Side-chain edits in a minibinder against YbdO

The target is YbdO, a LysR-family transcriptional regulator from Enterobacteriaceae: MANLYDLKKFDLNLLVIFECIYQHLSISKAAAMLFITPSAVSQSLQRLRQQLNDPLFVRVGKGMTPTTACVNLHYHLQQNLEQLEKPSILIIAQNCVNVL

The starting design is a minibinder of 65 residues: SDFDAVADDLAERAIGFADEVADRILERWPGGPPSRRERRRVRRAMRANIRSIIEFIREHRRRRQ

Predicted complex (target, then binder):
Amino acid sequence: MANLYDLKKFDLNLLVIFECIYQHLSISKAAAMLFITPSAVSQSLQRLRQQLNDPLFVRVGKGMTPTTACVNLHYHLQQNLEQLEKPSILIIAQNCVNVL
Amino acid sequence: SDFDAVADDLAERAIGFADEVADRILERWPGGPPSRRERRRVRRAMRANIRSIIEFIREHRRRRQ
Repeated sequence: MANLYDLKKFDLNLLVIFECIYQHLSISKAAAMLFITPSAVSQSLQRLRQQLNDPLFVRVGKGMTPTTACVNLHYHLQQNLEQLEKPSILIIAQNCVNVL
Repeated sequence: SDFDAVADDLAERAIGFADEVADRILERWPGGPPSRRERRRVRRAMRANIRSIIEFIREHRRRRQ
């Protein structure tokens, strides 16, 4: 159920952690980049899963694979940055989101 | 109303978050300090992205009820 009170509690910092997981497809690599524990990253992913009611990443074989919702969320994080005239800006933005 | 207050709070937090991310991008600007126009374009782009994400989240949760 989409509930306005649930949106009130939405932690926008989860988007930083999400993008880092997306870029590396690895909880441990994302944790290293963010200077937090893998447990903290995993807990953040679980909160985001609950907020979106979507697994976001599923295990296929030995790897993590984004769901359709995950790909769409990533697209919305990046789409307007691609319109900037310096391609290096997108690379910087992806890394700066991870550092935030 | 409570509805309007929650929506205003989320919008305000989203703008603040978008500006914070934009400032991180601008701190690492390639080739030296960004121009005023470049700063405005990055801030506008990030605000647009965050608004789009919030609408995606709202729509995605609504469909799953």

The site on the target is mostly helical. It offers nonpolar side chains, including L4, L7, L12, L15, L52, L73 and L77, alongside polar ones such as N53, H76 and N80. The binder's first helix lies mainly against the target's N-terminal stretch, while its second runs past target residues 69 to 86 and ends near Q51 to D54. Every structure and outcome here is computed, and none comes from an assay. Each step edits the baseline, meaning the best design so far, and is judged against it.

Should E38Q+H60V, both in the second helix, bind the target worse than the starting design? Yes, it is predicted to bind worse. Binder E38 forms a salt bridge with target K86, while H60 hydrogen-bonds to the backbone of target L52 and rests against L52 and D54. Glutamine lacks the charge and valine's side chain cannot hydrogen-bond, so either loss could matter. The variant has no reliable pose to tell us more.

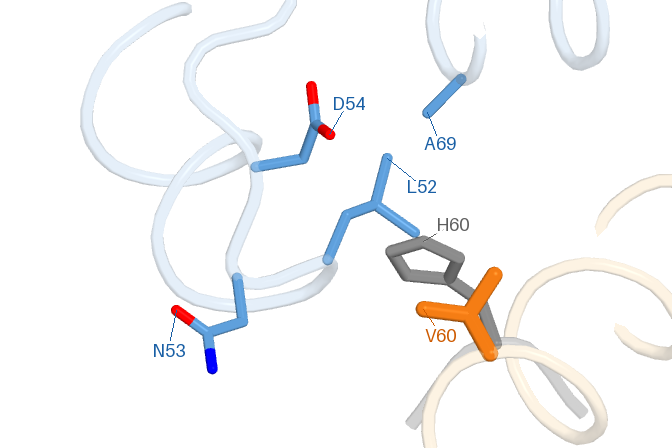
H60V is shown with the old side chain in gray, the new one in orange, and target L52, N53, D54 and A69 in blue. Only one of the repeated predictions is pictured each time, with dashes for its possible hydrogen bonds; the description keeps to bonds found in a majority of the models.

Is it true that R64Q would impair recognition of the target? No, predicted recognition stays about steady, and the baseline stands. Near the end of the second helix, R64 lies against target N53 and hydrogen-bonds to its backbone. The glutamine cannot be placed with confidence, but the outcome suggests that a positive charge is dispensable here.

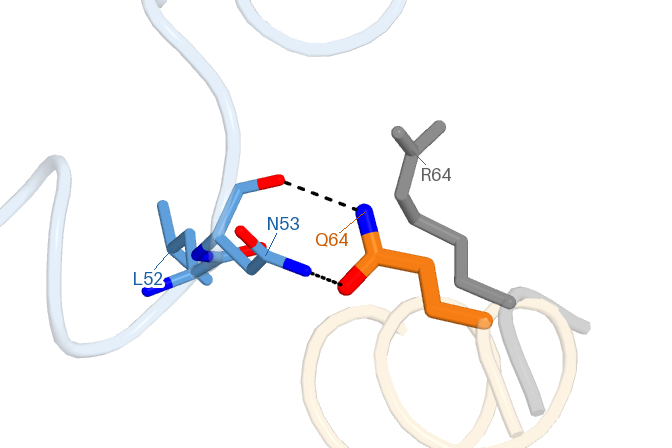
R64Q is shown beside target L52 and N53.

Does the R61M variant still hold onto the target as well as before? Yes, about as well in the prediction, so it is not adopted. In the second helix, R61 makes a salt bridge with target D6 and a hydrogen bond to the backbone of Q51. Methionine instead packs against target A2, D6, L7 and Q51. Nearby contacts come and go, and the new packing may roughly repay the lost polar bonds.

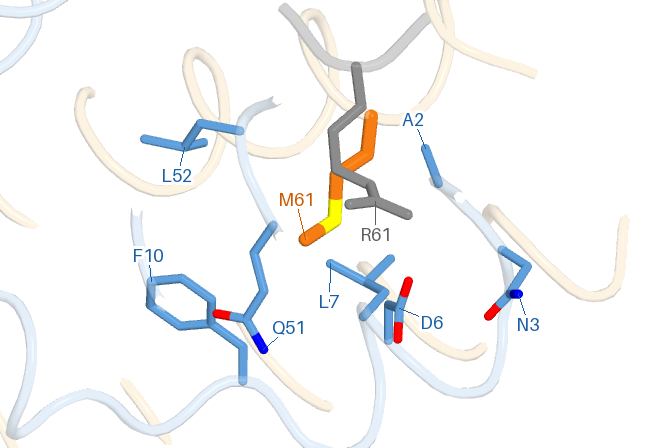
R61M is shown among target residues including A2, D6, L7 and Q51.

How would binding shift if the binder took on A14L? It is predicted to weaken. A14, in the first helix, only grazes target L12, and the leucine variant yields no trustworthy pose. A light contact need not mean spare room, and the larger side chain may crowd this spot.

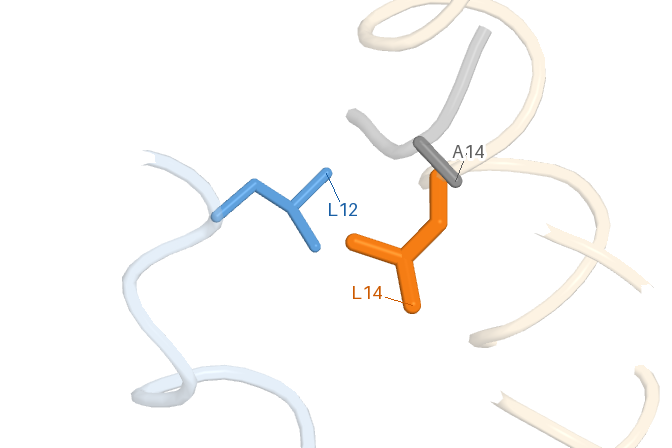
A14L is shown next to target L12.

Should we expect F17V to bind worse than the baseline? Yes, its computed binding is worse. F17 reaches from the first helix to target L12 and N13. Although the variant's placement is uncertain, valine is probably too short to cover the same surface, and its branching close to the backbone suits a helix less well.

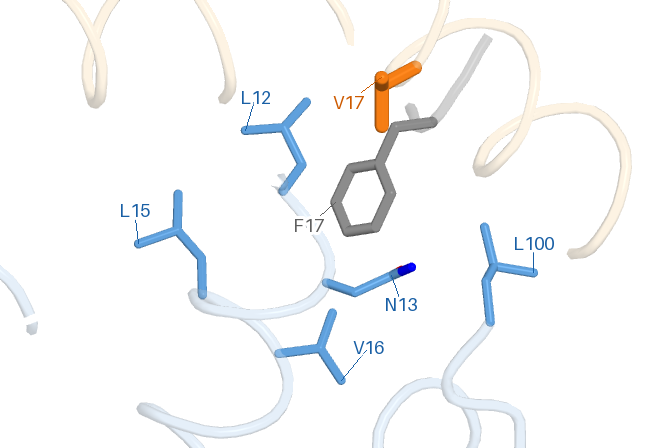
F17V is shown with target L12, N13, L15, V16 and L100.

Suppose someone claims that A45D+A48I would impair recognition. Is that true? It is, according to the prediction. Both alanines sit in the second helix by target N80, with A45 packed against it and A48 just brushing it. A charge at a close contact could be costly, as could the added bulk, but without a dependable pose or either edit alone we cannot separate them.

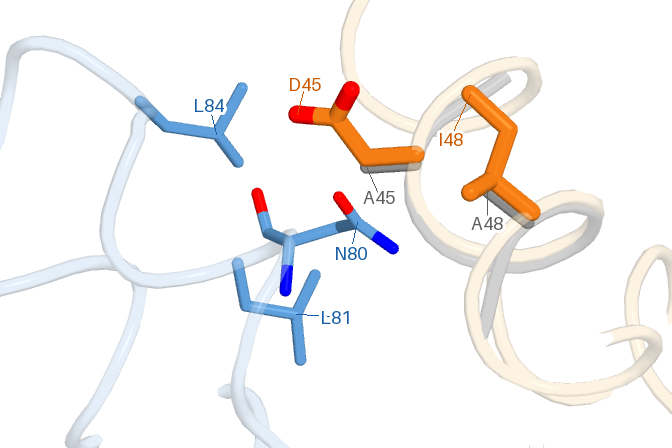
A45D+A48I is laid onto the earlier design's pose, beside target N80, L81 and L84.

Does R61L+R64Q hold onto the target as well as the baseline does? Yes, and it is predicted to hold even better, so it becomes the baseline. L61 gives up arginine's bonds to target D6 and Q51 and settles against the nonpolar L52. Q64 packs against target N53 and hydrogen-bonds to it. Elsewhere, binder V6 gains target L7 and binder H60 loses D54. Since R64Q alone changes little, the benefit plausibly comes from the leucine or from the pairing.

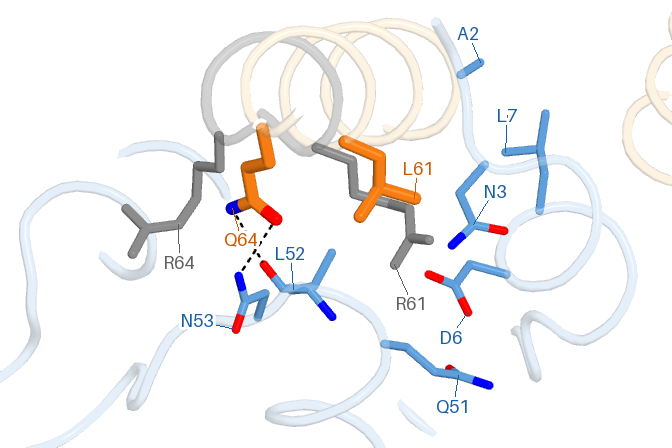
R61L+R64Q is shown with target residues including D6, Q51, L52 and N53.

What would W29Y+L61V do to binding? It would likely weaken it, the prediction says. In the binder's loop, tyrosine lies against target K86 just as W29 does. At binder position 61, valine contacts target A2 in place of L52. Losing L52 is a tempting explanation, but the loop edit could also contribute.

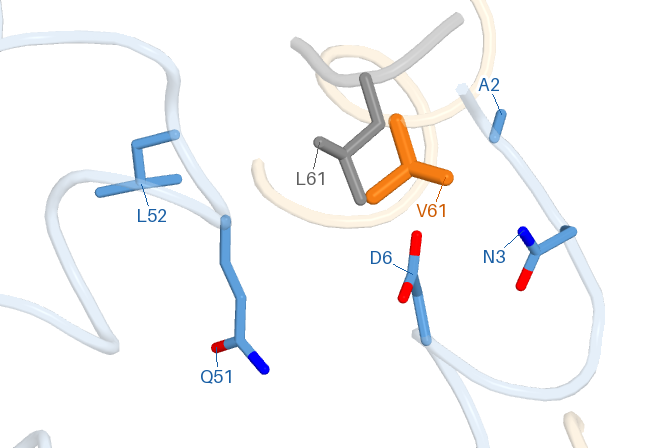
L61V is shown with target A2, N3, D6, Q51 and L52.

Would R28K+F56D bind the target worse than the baseline? Yes, it is predicted to be far worse. R28 in the first helix hydrogen-bonds to target N98, and F56 in the second lies across target N72, L73 and H76. No convincing pose emerges for the variant. Trading an aromatic ring for a small charged group is chemically the harsher change, though this step does not isolate it.

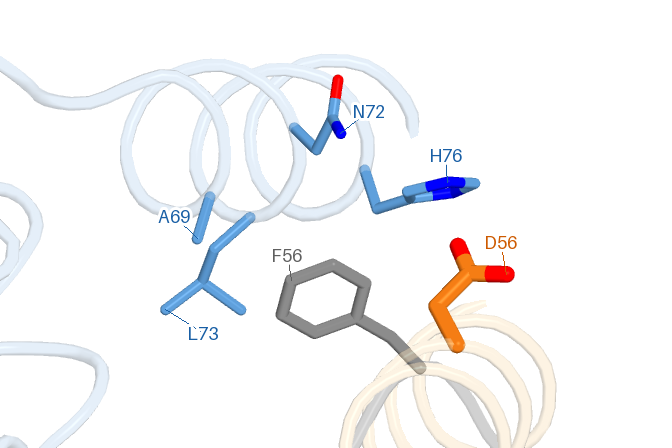
F56D is shown against target A69, N72, L73 and H76.

Is it fair to say that D2Q would impair recognition? No, modelled recognition is about the same, and we keep the baseline. At the start of the first helix, D2 scarcely reaches target L4, whereas glutamine packs against it. An added contact at the end of a helix need not bring a gain.

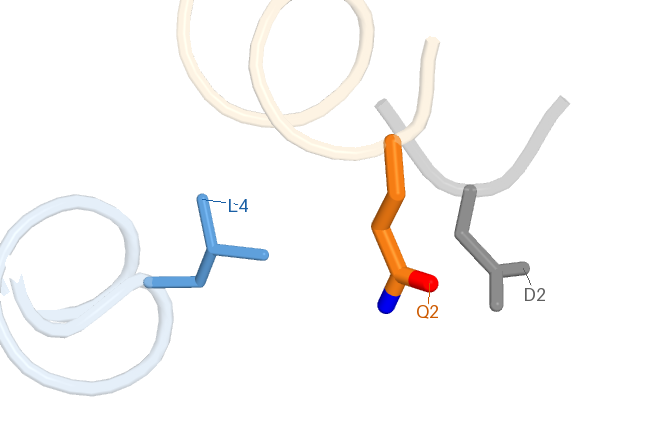
D2Q is shown near target L4, with the old binder laid onto the new pose.

With R13M, does the binder keep its hold on the target? No, it is expected to hold on less well. R13, in the first helix, hydrogen-bonds to the backbone of target K8. Methionine keeps much of the length but has no side-chain donor, which may explain the decline, although its position is unresolved.

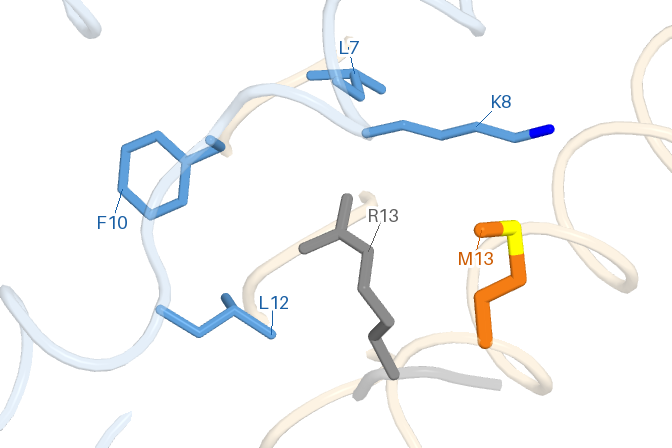
R13M is shown with target L7, K8, F10 and L12.

Which way would binding move with F56L? It is computed to weaken. Leucine is nonpolar like the ring it replaces against target N72, L73 and H76, yet the variant has no reliable pose. We can infer that hydrophobicity alone is not enough, and that this patch prefers a broad, flat side chain.

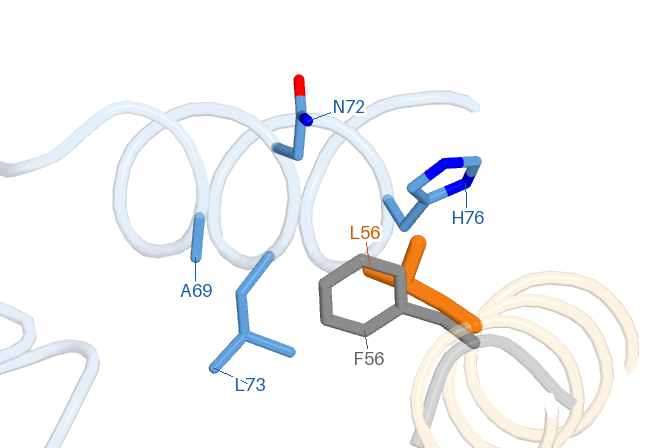
F56L is shown against target A69, N72, L73 and H76.

Should I53N bind worse than the baseline? Yes, far worse by prediction. From the middle of the second helix, binder I53 meets target L15, H76 and L77. The variant cannot be placed securely, but an amide among those leucines would probably shed water without finding good hydrogen-bond partners.

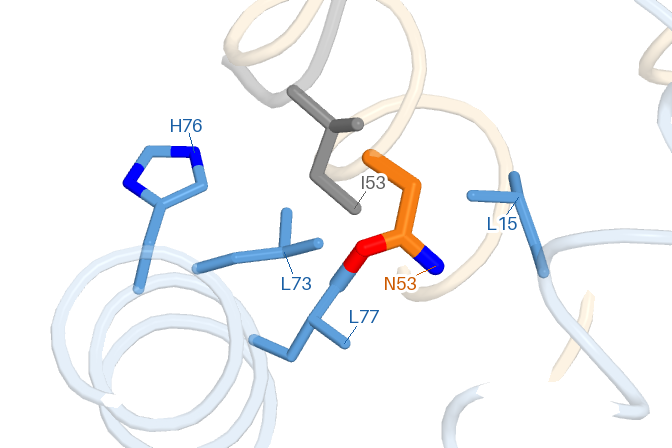
I53N is shown among target L15, L73, H76 and L77.

Would it be true to say that Q64L impairs recognition? Yes, predicted recognition suffers. Leucine still rests against target N53, but glutamine's hydrogen bond is gone. Arginine and glutamine can both donate such a bond and fare similarly, so that ability seems to be what binder position 64 needs.

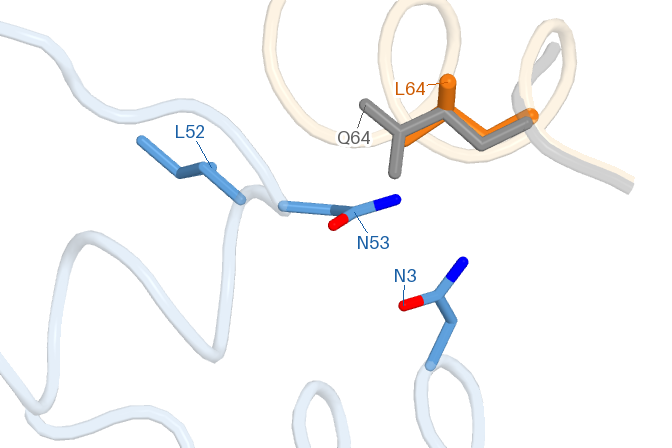
Q64L is shown beside target N3, L52 and N53.

Does the I53Q variant hold on as well as the baseline? No, its predicted hold is far weaker. Glutamine is longer than asparagine but brings the same amide to where isoleucine meets target L15, H76 and L77. Again there is no dependable pose, and the repeat points to polarity as the likely trouble.

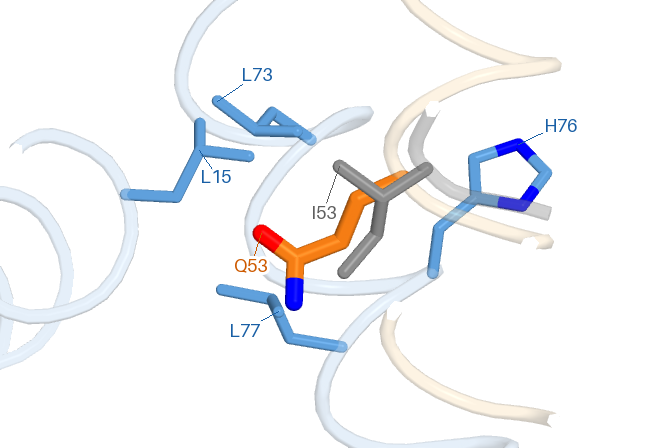
I53Q is shown among target L15, L73, H76 and L77.

How would binding respond to A7M? It is predicted to strengthen, and the edit joins the baseline. Binder A7, in the first helix, has no consistent contact with the target, and methionine only brushes target L7. Binder H60 regains target D54, while binder L10 and P30 lose their packing against L7 and K86, respectively. These contacts do not readily explain the gain.

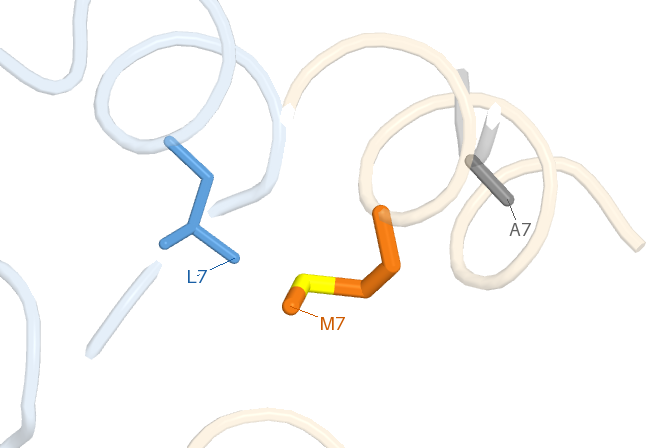
A7M is shown near target L7, with the old binder laid onto the new pose.

Should we expect I50Y to bind worse than this baseline? No, it is predicted to bind far better, and it is carried forward. In the second helix, I50 hardly reaches target L15, whereas tyrosine packs against both L15 and L77. The ring plausibly fills nonpolar space that isoleucine leaves open. The wider interface also adjusts: among other changes, binder F17 gains target V16 and binder I53 gains L73, while binder M46 loses target L81.

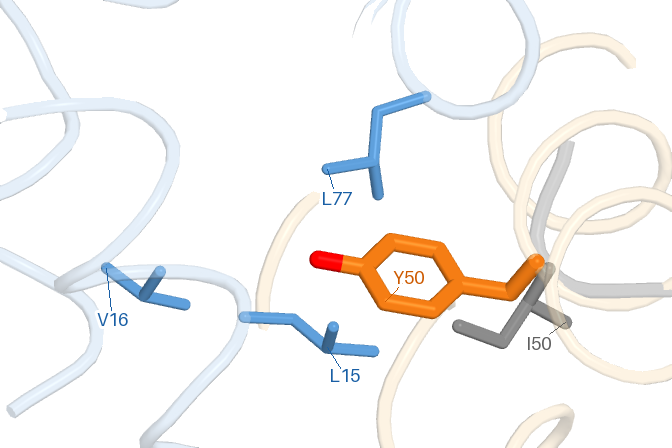
I50Y is shown with target L15, V16 and L77.

Is it true that S52K would impair recognition? Yes, modelled recognition is impaired. S52, in the second helix, hydrogen-bonds to target H76 and Q79, while lysine only skims them. Binder N49 and I53 also lose packing against target L77 and L73, despite gains further along the helix. Lysine is probably too long to put its polar group where serine's hydroxyl sits.

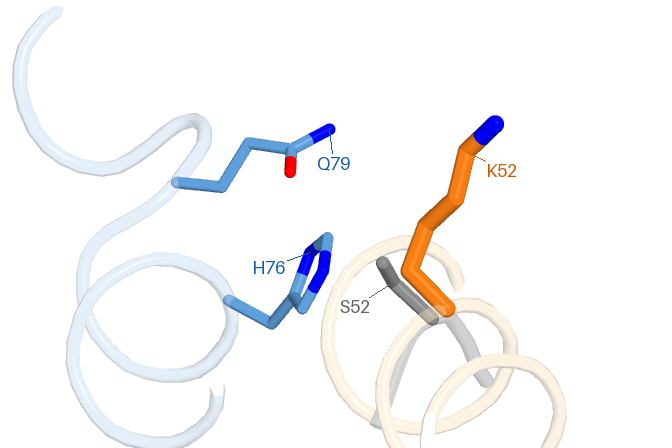
S52K is shown beside target H76 and Q79.

Does the I53A variant still hold onto the target as well as before? Yes, and even better in the prediction, making it the new baseline. Isoleucine contacts target L15, L73, H76 and L77, and alanine keeps only L77. However, binder N49 gains packing against target Q78 and N80, and binder S52 against H76. Unlike the amides, alanine stays nonpolar, and its small size may let the helix settle closer now that Y50 covers target L15 and L77. Whether it would help without Y50 is untested.

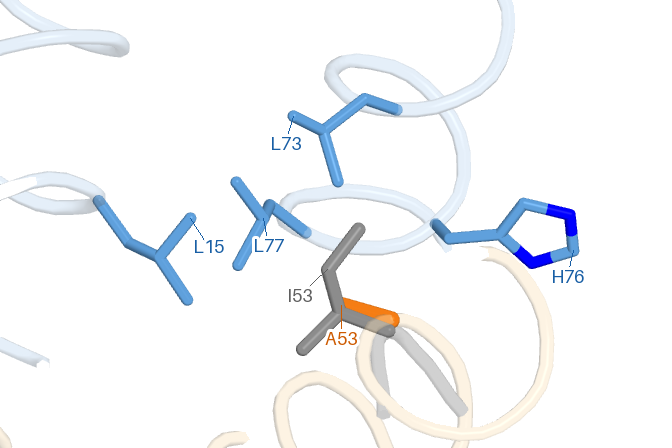
I53A is shown among target L15, L73, H76 and L77.

The best design overall carries A7M+I50Y+I53A+R61L+R64Q and is predicted to bind far better than the start: SDFDAVMDDLAERAIGFADEVADRILERWPGGPPSRRERRRVRRAMRANYRSAIEFIREHLRRQQ

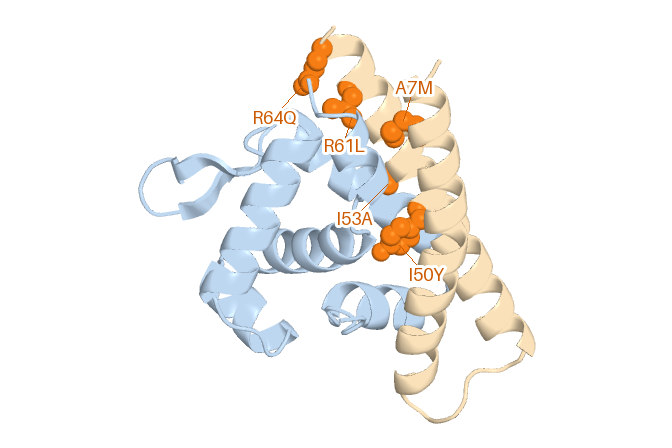
The final complex is shown with the target in pale blue, the binder in pale orange, and the side chains that differ from the start as orange spheres.

So what does this target want from a binder? Along the binder's second helix, the predictions favor aromatic rings at 50 and 56, with tyrosine against target L15 and L77 and phenylalanine across A69, N72, L73 and H76. Between them, position 53 does best when nonpolar, and small once Y50 is present. Leucine at 61, against target A2, L7 and L52, is favored in company with Q64. On the first helix, the predictions favor a large ring at 17 and a small residue at 14, both against target L12, and methionine at 7 for reasons that remain unclear.

Around this packing, they favor hydrogen bonds of suitable reach, from binder R13 to the backbone of target K8 and F10, from S52 to target H76 and Q79, and from Q64 to target N53. Binder N49 and H60 also bond to the target's backbone, though neither is tested alone. The changes to avoid, by these predictions, are an amide at 53 above all, loss of the ring at 17 or 56, added bulk at 14, a long charged side chain at 52, and a nonpolar replacement for the donor at 13 or 64.